# Reading a minibinder's interface with an ArsR-type protein

The starting design was an 85-residue minibinder of three helices, modelled against an HTH ArsR-type domain-containing protein from an Acidobacteriota bacterium. All structures, and every judgment of whether a change strengthened, weakened or preserved binding, were computed rather than measured.

Target sequence, possibly one domain of the protein: MNFNLYREFFRALANRTRFSIVQLLRSGPHHVGQIGEKLGFEQSRVSHNLACLLNCGFVLAEWQGKNKVYRLNPDMLQILAGIEKHLVSYAPALDRCAVLQAEAKPRVVTVAAHSRKVHRPPPRPKLKKGKRRWQPK

Starting design: DRIERIYAEILRIPLAALAADDGDGDDGDDDDDEAFSIFIRAAFAGYFYFRAVEAGDREAIRALEEELEELYRRARRLLRRRRRQ

Folding the sequences together gives this model.
């Protein structure tokens, strides 16, 4: 097995734009315009990243009429599902932060979490005055 | 078991950084992209690492340990940068 290929493979997906495109394609094939609309990206940015994904084998492309339609490589669907299971099973073994669902937002997983209103680390803990309080983790 | 300890930190550090970030522009903010990159690469490397260990694939184990060590260094650097803020 060529592990230099694996390294390039991981790097190809370690980009927000490319990862978002891949997650969208898990739901079915899309052309560039659809991807741009659904993800809020400019079409030139989408096209560039699709070329990268096509070159590394993450996506496949075919013409359907006048539109070039991209879909996720079925082998990648299997790998992504395996990684999700790995992360779920490993996260409980890491710590119980997954129990703090409000803080362990799946921003890096497939779920679109709303942005927390925190531009910096949470404010310094203040002395509690007997109020119901829970700590983000 | 040593890799398991490093792996936990490699996953936790970038997740904490991403959870604290309220920005979500389409650009590549260096710290945000770095945290995301570390997390995704760690997810892949850890997944294949544990399978390589089960298969006894020494070459795969060595390559994936090297990747995880690099990700650990980057995660620690990211943590230092955020603490300076």
């Amino acid at each position: 097995m060529n592990f230099n290929l694996y390294r390039e493979f991981f790097r190809a997906l370690a980009n927000r734009t490319r990862f978002s495109i891949v997650q969208l394609l898990r739901s079915g094939p899309h052309h560039v315009g659809q991807i741009g609309e659904k993800l809020g990206f400019e079409q030139s940015r989408v096209s560039h990243n699709l070329a990268c994904l096509l070159n590394c084998g993450f996506v496949l492309a075919e013409w359907q009429g006048k539109n070039k339609v991209y879909r996720l490589n079925p082998d990648m669907l299997q790998i992504l599902a395996g990684i999700e299971k790995h992360l779920v099973s490993y996260a409980p073994a890491l710590d119980r932060c997954a129990v703090l669902q409000a803080e362990a937002k799946p921003r890096v997983v497939t779920v679109a979490a709303h942005s927390r209103k925190v531009h910096r680390p949470p404010p310094r803990p203040k002395l509690k005055k007997g109020k119901r309080r829970w700590q983000p983790k | 078991d040593r890799i398991e300890r490093i792996y936990a930190e490699i996953l936790r550090i970038p997740l904490a950084a991403l959870a604290a970030d309220d920005g979500d522009g389409d650009d590549g903010d260096d710290d945000d992209d770095e945290a995301f990159s570390i997390f995704i690469r760690a997810a892949f490397a850890g997944y294949f690492y544990f399978r390589a260990v089960e298969a006894g694939d020494r070459e795969a184990i060595r390559a994936l340990e090297e990747e995880l060590e690099e990700l650990y260094r980057r995660a620690r650097r990211l943590l230092r940068r955020r603490r300076r803020q």

Binder helix 2 lay across a largely hydrophobic surface. Its F36 and I40 met target A14 and F19, its F44 and F48 gathered around target F10, and its Y47 rested on target G82, I83 and H86. From helix 1, binder Y7 and L11 reached target Y90. From helix 3, binder E67 and E70 formed salt bridges with target R7.

Each mutant was made from, and compared with, the best design up to that point, called the parent sequence. Changes always refer to binder residues.

## The flanking helices

Y7F with A60S gave weaker computed binding. In helix 1, binder F7 still touched target H86 and Y90, but without the tyrosine hydroxyl it lost the hydrogen bond to H86. Position 60, in helix 3, made no steady contact before or after. The binder shifted, and its I40 left target L13. The missing hydrogen bond was a plausible cause, though Y7F was not tested alone.

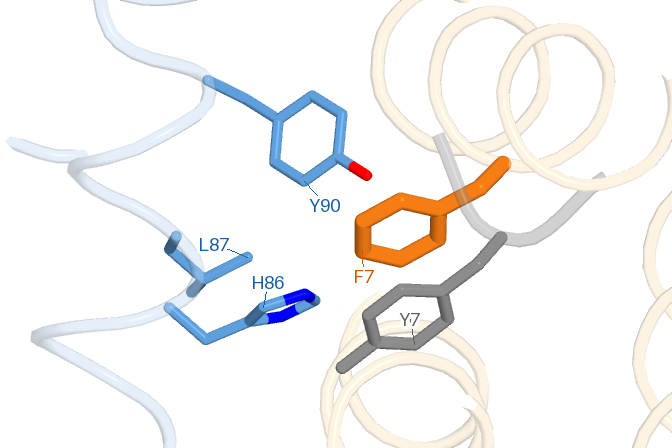
Y7F beside target H86, L87 and Y90, with the old side chain gray, the new one orange and target residues blue. In every panel, a dashed line is a polar contact in that particular model; some don't hold up in repeat predictions, and the text doesn't count them.

The mutant A60S with E67V was predicted to bind more tightly. Binder V67 gave up the glutamate's salt bridge with target R7 and settled against target F3 and F10, rings that suit a nonpolar neighbour. As the binder moved, its S60 hydrogen-bonded to target Y6, its A63 also reached Y6, and its E66 met target F3. Serine had made no such bond in the previous mutant, so its role seemed to depend on its surroundings. Both changes entered the parent sequence.

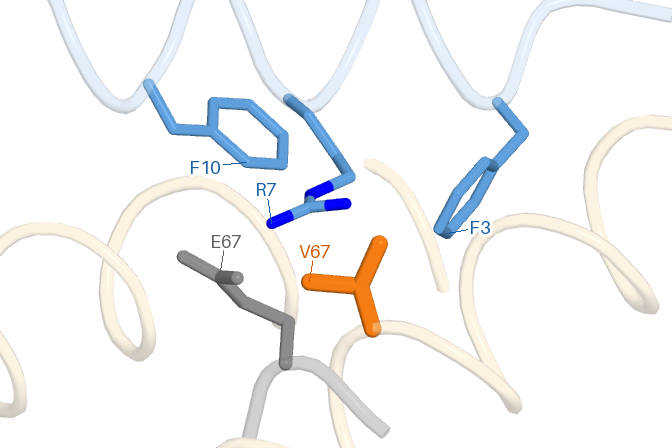
E67V beside target F3, R7 and F10.

R12A left the binder likely looser than the parent sequence. This helix 1 arginine had only grazed target L94, and the alanine made no steady contact. The binder also shifted, but so faint a lost contact did little to explain the result.

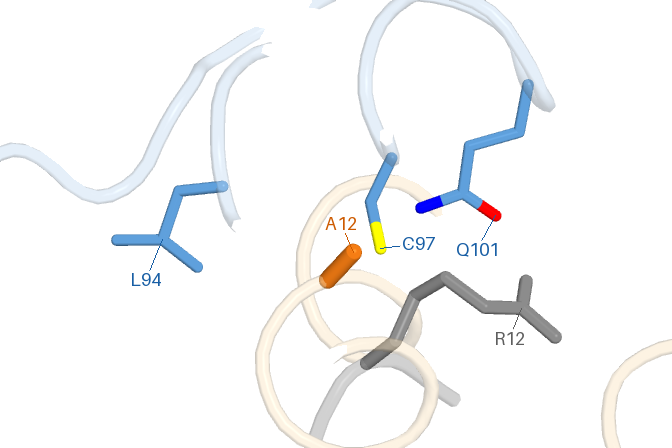
R12A near target L94, C97 and Q101.

For A16L, computed binding was about unchanged. The leucine, further along helix 1, brushed target C97 where the alanine had had no steady partner. It probably buried too little surface to matter, and A16 stayed.

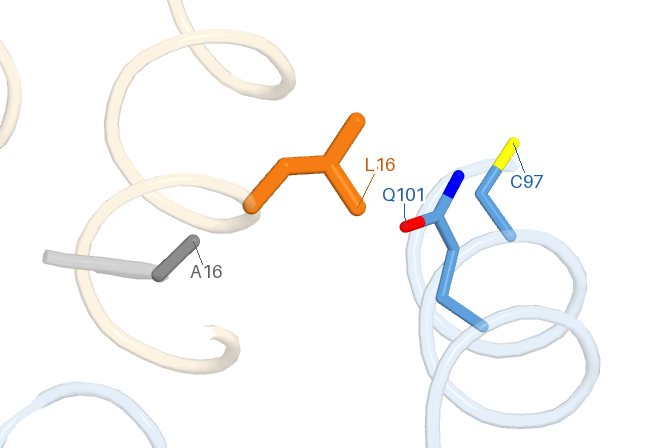
A16L near target C97 and Q101.

## The middle of helix 2

Combining A43Y and F48Y sharply diminished predicted binding, and the binder could not be placed with confidence. In the parent sequence, binder A43 sat against target L87, and binder F48 among target Y6, F9, F10 and I79. A large ring may not have fitted at 43, and a hydroxyl may have been costly to bury at 48.

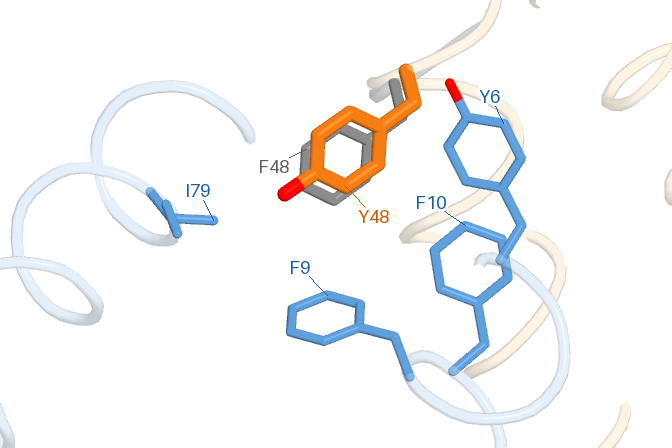
F48Y with target Y6, F9, F10 and I79.

The mutant Y7R, L18Q and F44V was expected to bind far more loosely, and it too lacked a reliable pose. Binder F44 had nestled among target F9, F10, L13, M76 and I83, a space valine would probably underfill. Y7R replaced the ring that met target H86 and Y90 with a charged chain, while binder L18, in helix 1, had only skimmed target R16. The loss could not be assigned to any one change.

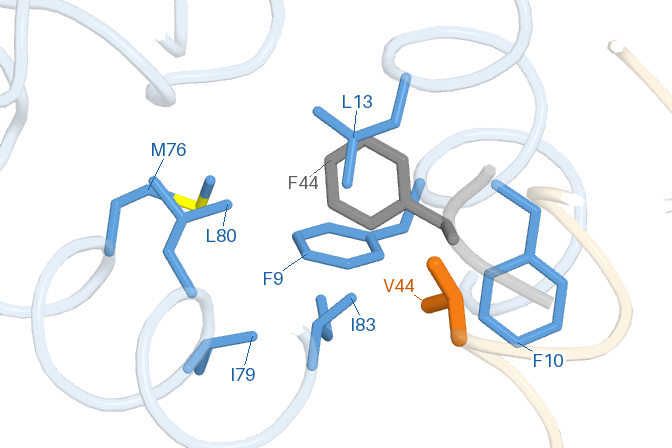
F44V with target F9, F10, L13, M76, I79, L80 and I83.

F48L alone gave weaker computed binding. Leucine kept target Y6 and F10 but no longer reached F9 or I79, and in the shifted complex binder F44 lost target M76. Being hydrophobic was apparently not enough here: the site seemed to need the reach and flat face of phenylalanine.

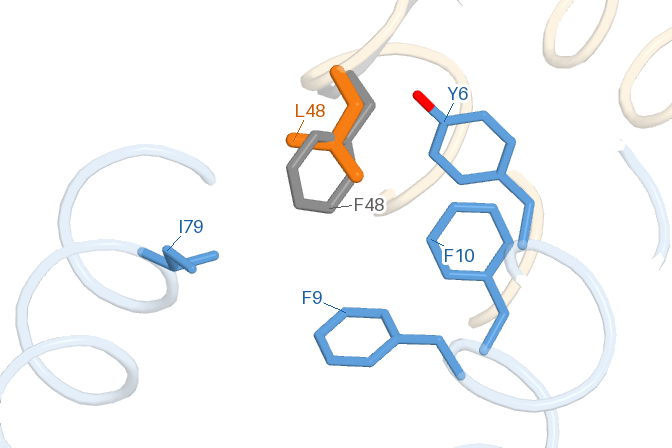
F48L with target Y6, F9, F10 and I79.

With A43Y and E66I, predicted binding fell steeply and no dependable pose emerged. The original residues had touched target L87 and F3, respectively. Both mutants carrying Y43 had now behaved this way, which suggested crowding against L87, although each carried a second change. The parent sequence kept its helix 2.

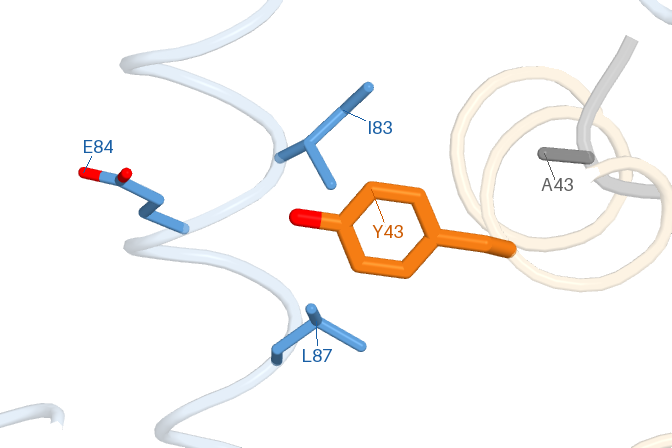
A43Y with target I83, E84 and L87.

## Around target R16, Y90 and L100

A8I, D32S and E66R together made the binder likely tighter than the parent sequence. In helix 1, binder A8 had barely reached target L94, whereas I8 lay against the ring of target Y90. In helix 2, binder D32 had by now only a faint contact with target R16, and S32 formed hydrogen bonds to it, including through the backbone. Binder R66 stayed on target F3. With the accompanying shift, binder A63 gained target N2 and binder F44 lost target M76. Added nonpolar contact and better polar pairing may both have helped, and all three changes were carried forward.

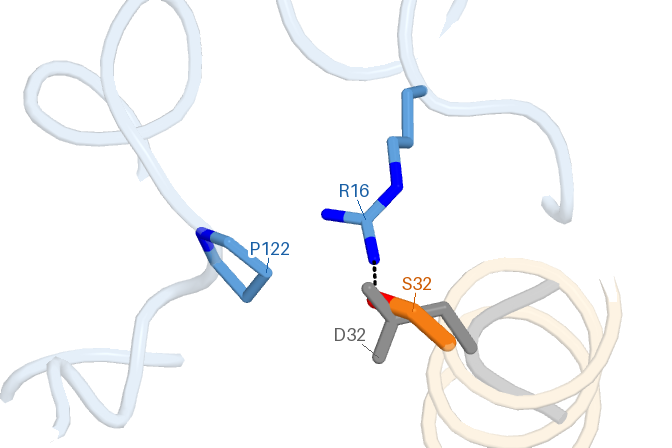
D32S near target R16 and P122.

R12A, made in this new parent sequence, enhanced computed binding. The arginine now rested on target C97; after another shift, the alanine touched both C97 and L100. A short side chain may have let helix 1 approach more closely in this arrangement. The same change had been unfavourable earlier, so its value evidently depended on the rest of the binder. It was kept.

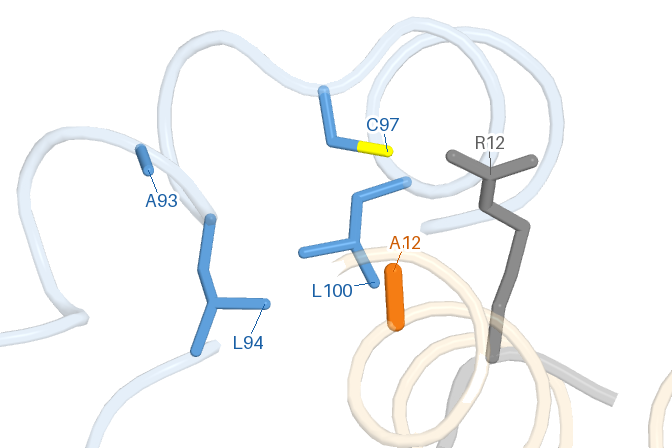
R12A near target A93, L94, C97 and L100.

The mutant A16F, R41G and R66Q was predicted to bind more weakly. Binder F16 turned slight contacts with target L100 and E103 into fuller ones and added A104, while binder Q66 retained target F3. In helix 2, however, binder R41 had lain along target F10, R11 and A14, and glycine barely reached F10. The binder shifted. Lost packing and glycine's poor helix propensity may have outweighed the gain at 16.

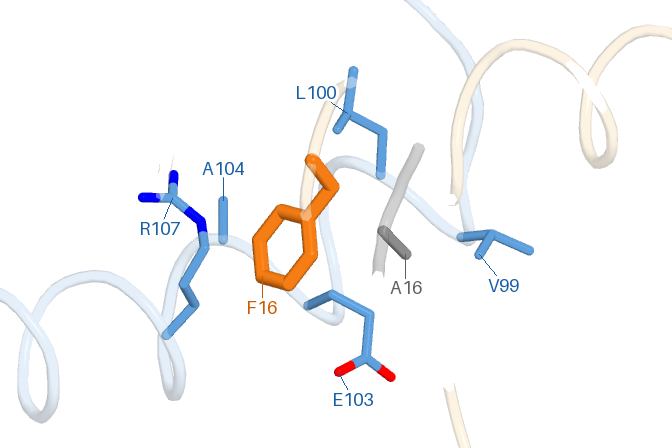
A16F near target V99, L100, E103, A104 and R107.

## Along the target's N-terminal region

A63G with E70P left the binder likely much looser. Binder A63 had fitted against target N2, F3 and Y6, but glycine only grazed F3. Proline removed the salt bridge from binder E70 to target R7, and in the altered pose binder S60 lost target Y6, hydrogen bond included. Glycine and proline both tend to destabilize helices, so helix 3 itself may have suffered.

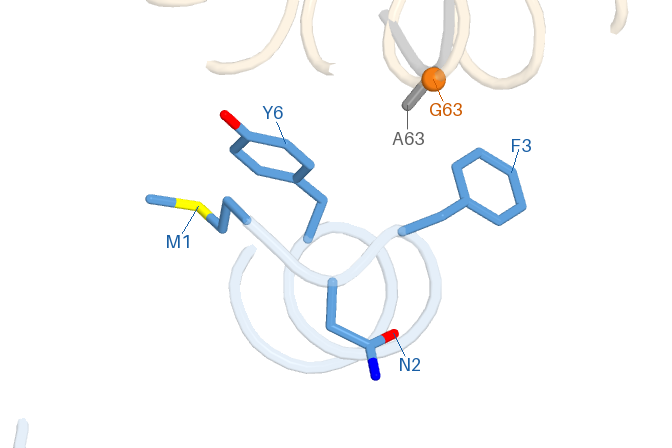
A63G near target M1, N2, F3 and Y6.

For R41Q, computed binding was essentially unaltered. Glutamine covered the same target residues as arginine: F10, R11 and A14. This suggested that the position contributed through side-chain packing and did not need a positive charge. The parent sequence retained R41.

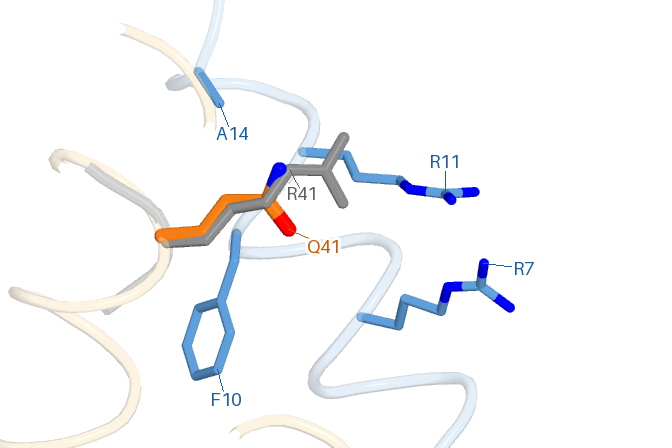
R41Q beside target R7, F10, R11 and A14.

Combining R41K, E70D and L79W diminished predicted binding. Binder K41 held target F10 and A14 but lost R11. Binder D70 kept its charge yet made no salt bridge with target R7, probably because aspartate is shorter than glutamate. Late in helix 3, binder W79 met target V99, where leucine had skimmed target E103. Either lost contact could have contributed.

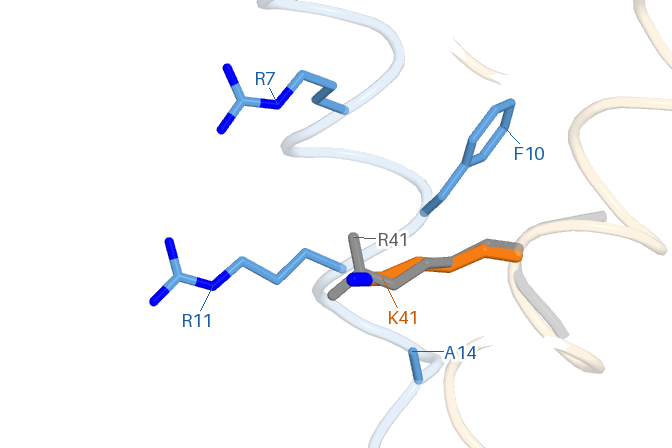
R41K beside target R7, F10, R11 and A14.

A45L was expected to bind far more loosely than the parent sequence. In helix 2, the alanine had touched target F10, but the leucine made no steady contact. The binder moved, and its R41 came away from target F10, R11 and A14. As the only change, this was good evidence that the position had little room for a larger side chain.

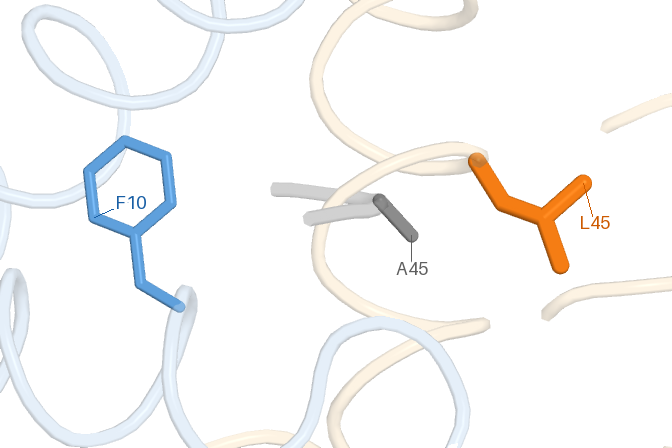
A45L beside target F10.

F36Y, R66D and L79I gave much weaker computed binding. In helix 2, binder Y36 kept target N15, R16 and F19 but lost A14. Binder D66 left target F3 and only brushed target R7, and binder I79 lost the leucine's faint contact with target E103. Elsewhere, binder F48 lost target F9 and binder A63 lost target N2. A hydroxyl at 36 and a short, charged side chain at 66 may each have disturbed nonpolar packing.

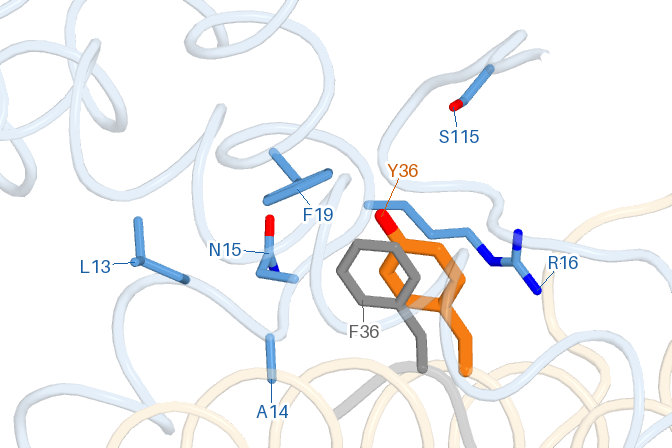
F36Y near target L13, A14, N15, R16, F19 and S115.

The mutant A43N, L64Y and R66F showed a large drop in predicted binding, with no trustworthy pose. Binder A43 had contacted target L87, L64 had contacted target Y6 and F10, and R66 had contacted target F3. A larger, polar residue at 43 again raised the possibility of crowding, but the new rings on helix 3 could also have been responsible.

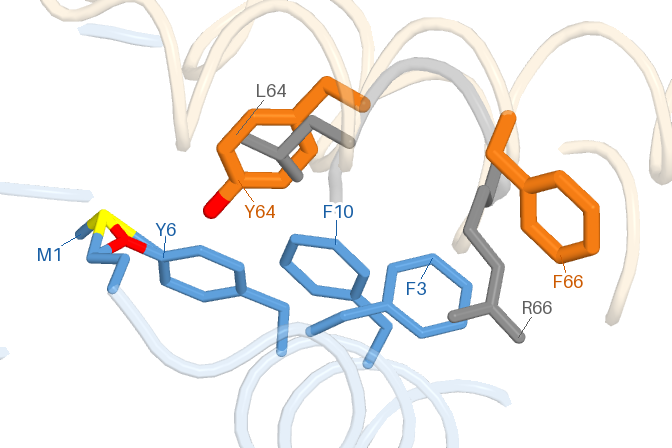
L64Y and R66F with target M1, F3, Y6 and F10.

## The resulting design

The best design carried A8I, R12A, D32S, A60S, E66R and E67V. Its modelled interface was confident, and it was predicted to bind far better than the starting design.

Final sequence: DRIERIYIEILAIPLAALAADDGDGDDGDDDSDEAFSIFIRAAFAGYFYFRAVEAGDRESIRALERVLEELYRRARRLLRRRRRQ

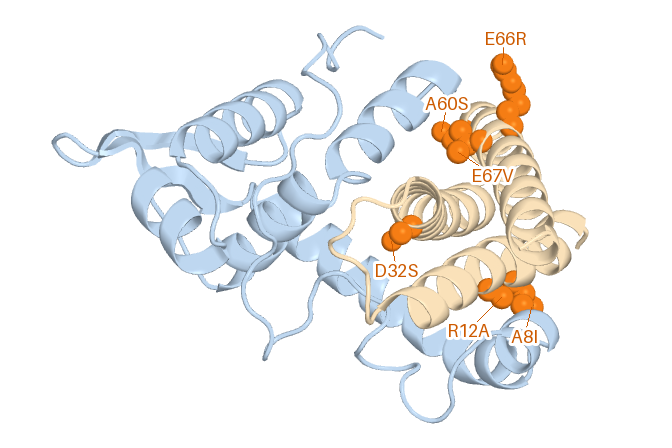
The whole final complex, with the target pale blue, the binder pale orange and side chains that differ from the start shown as orange spheres.

## What this target wants from a binder

The predictions favored a hydrophobic helix 2, with binder F36 and I40 at target A14 and F19, binder F44 and F48 around target F9 and F10, and binder Y47 at target I83 and H86. They favored alanine at binder 45 and, less directly, at 43, while 41 accepted arginine or glutamine.

On helix 3, the favored combination placed binder A63, L64 and V67 against the aromatic patch of target F3, Y6 and F10, with R66 on F3. On helix 1, it placed binder I8 and L11 at target Y90, and alanine at 12 helped only once the other changes were present. Polar links surrounded this core: binder Y7 to target H86, S32 and D33 to target R16, S60 to target Y6, E70 to target R7, and R82 to target E103.

The clearest things to avoid were leucine at binder 45 or 48. Mutants with several changes also argued, less specifically, against larger residues at 43, shrinking F44, adding hydroxyls at 36 or 48, replacing Y7, shortening E70, and putting glycine or proline in the contacting helices.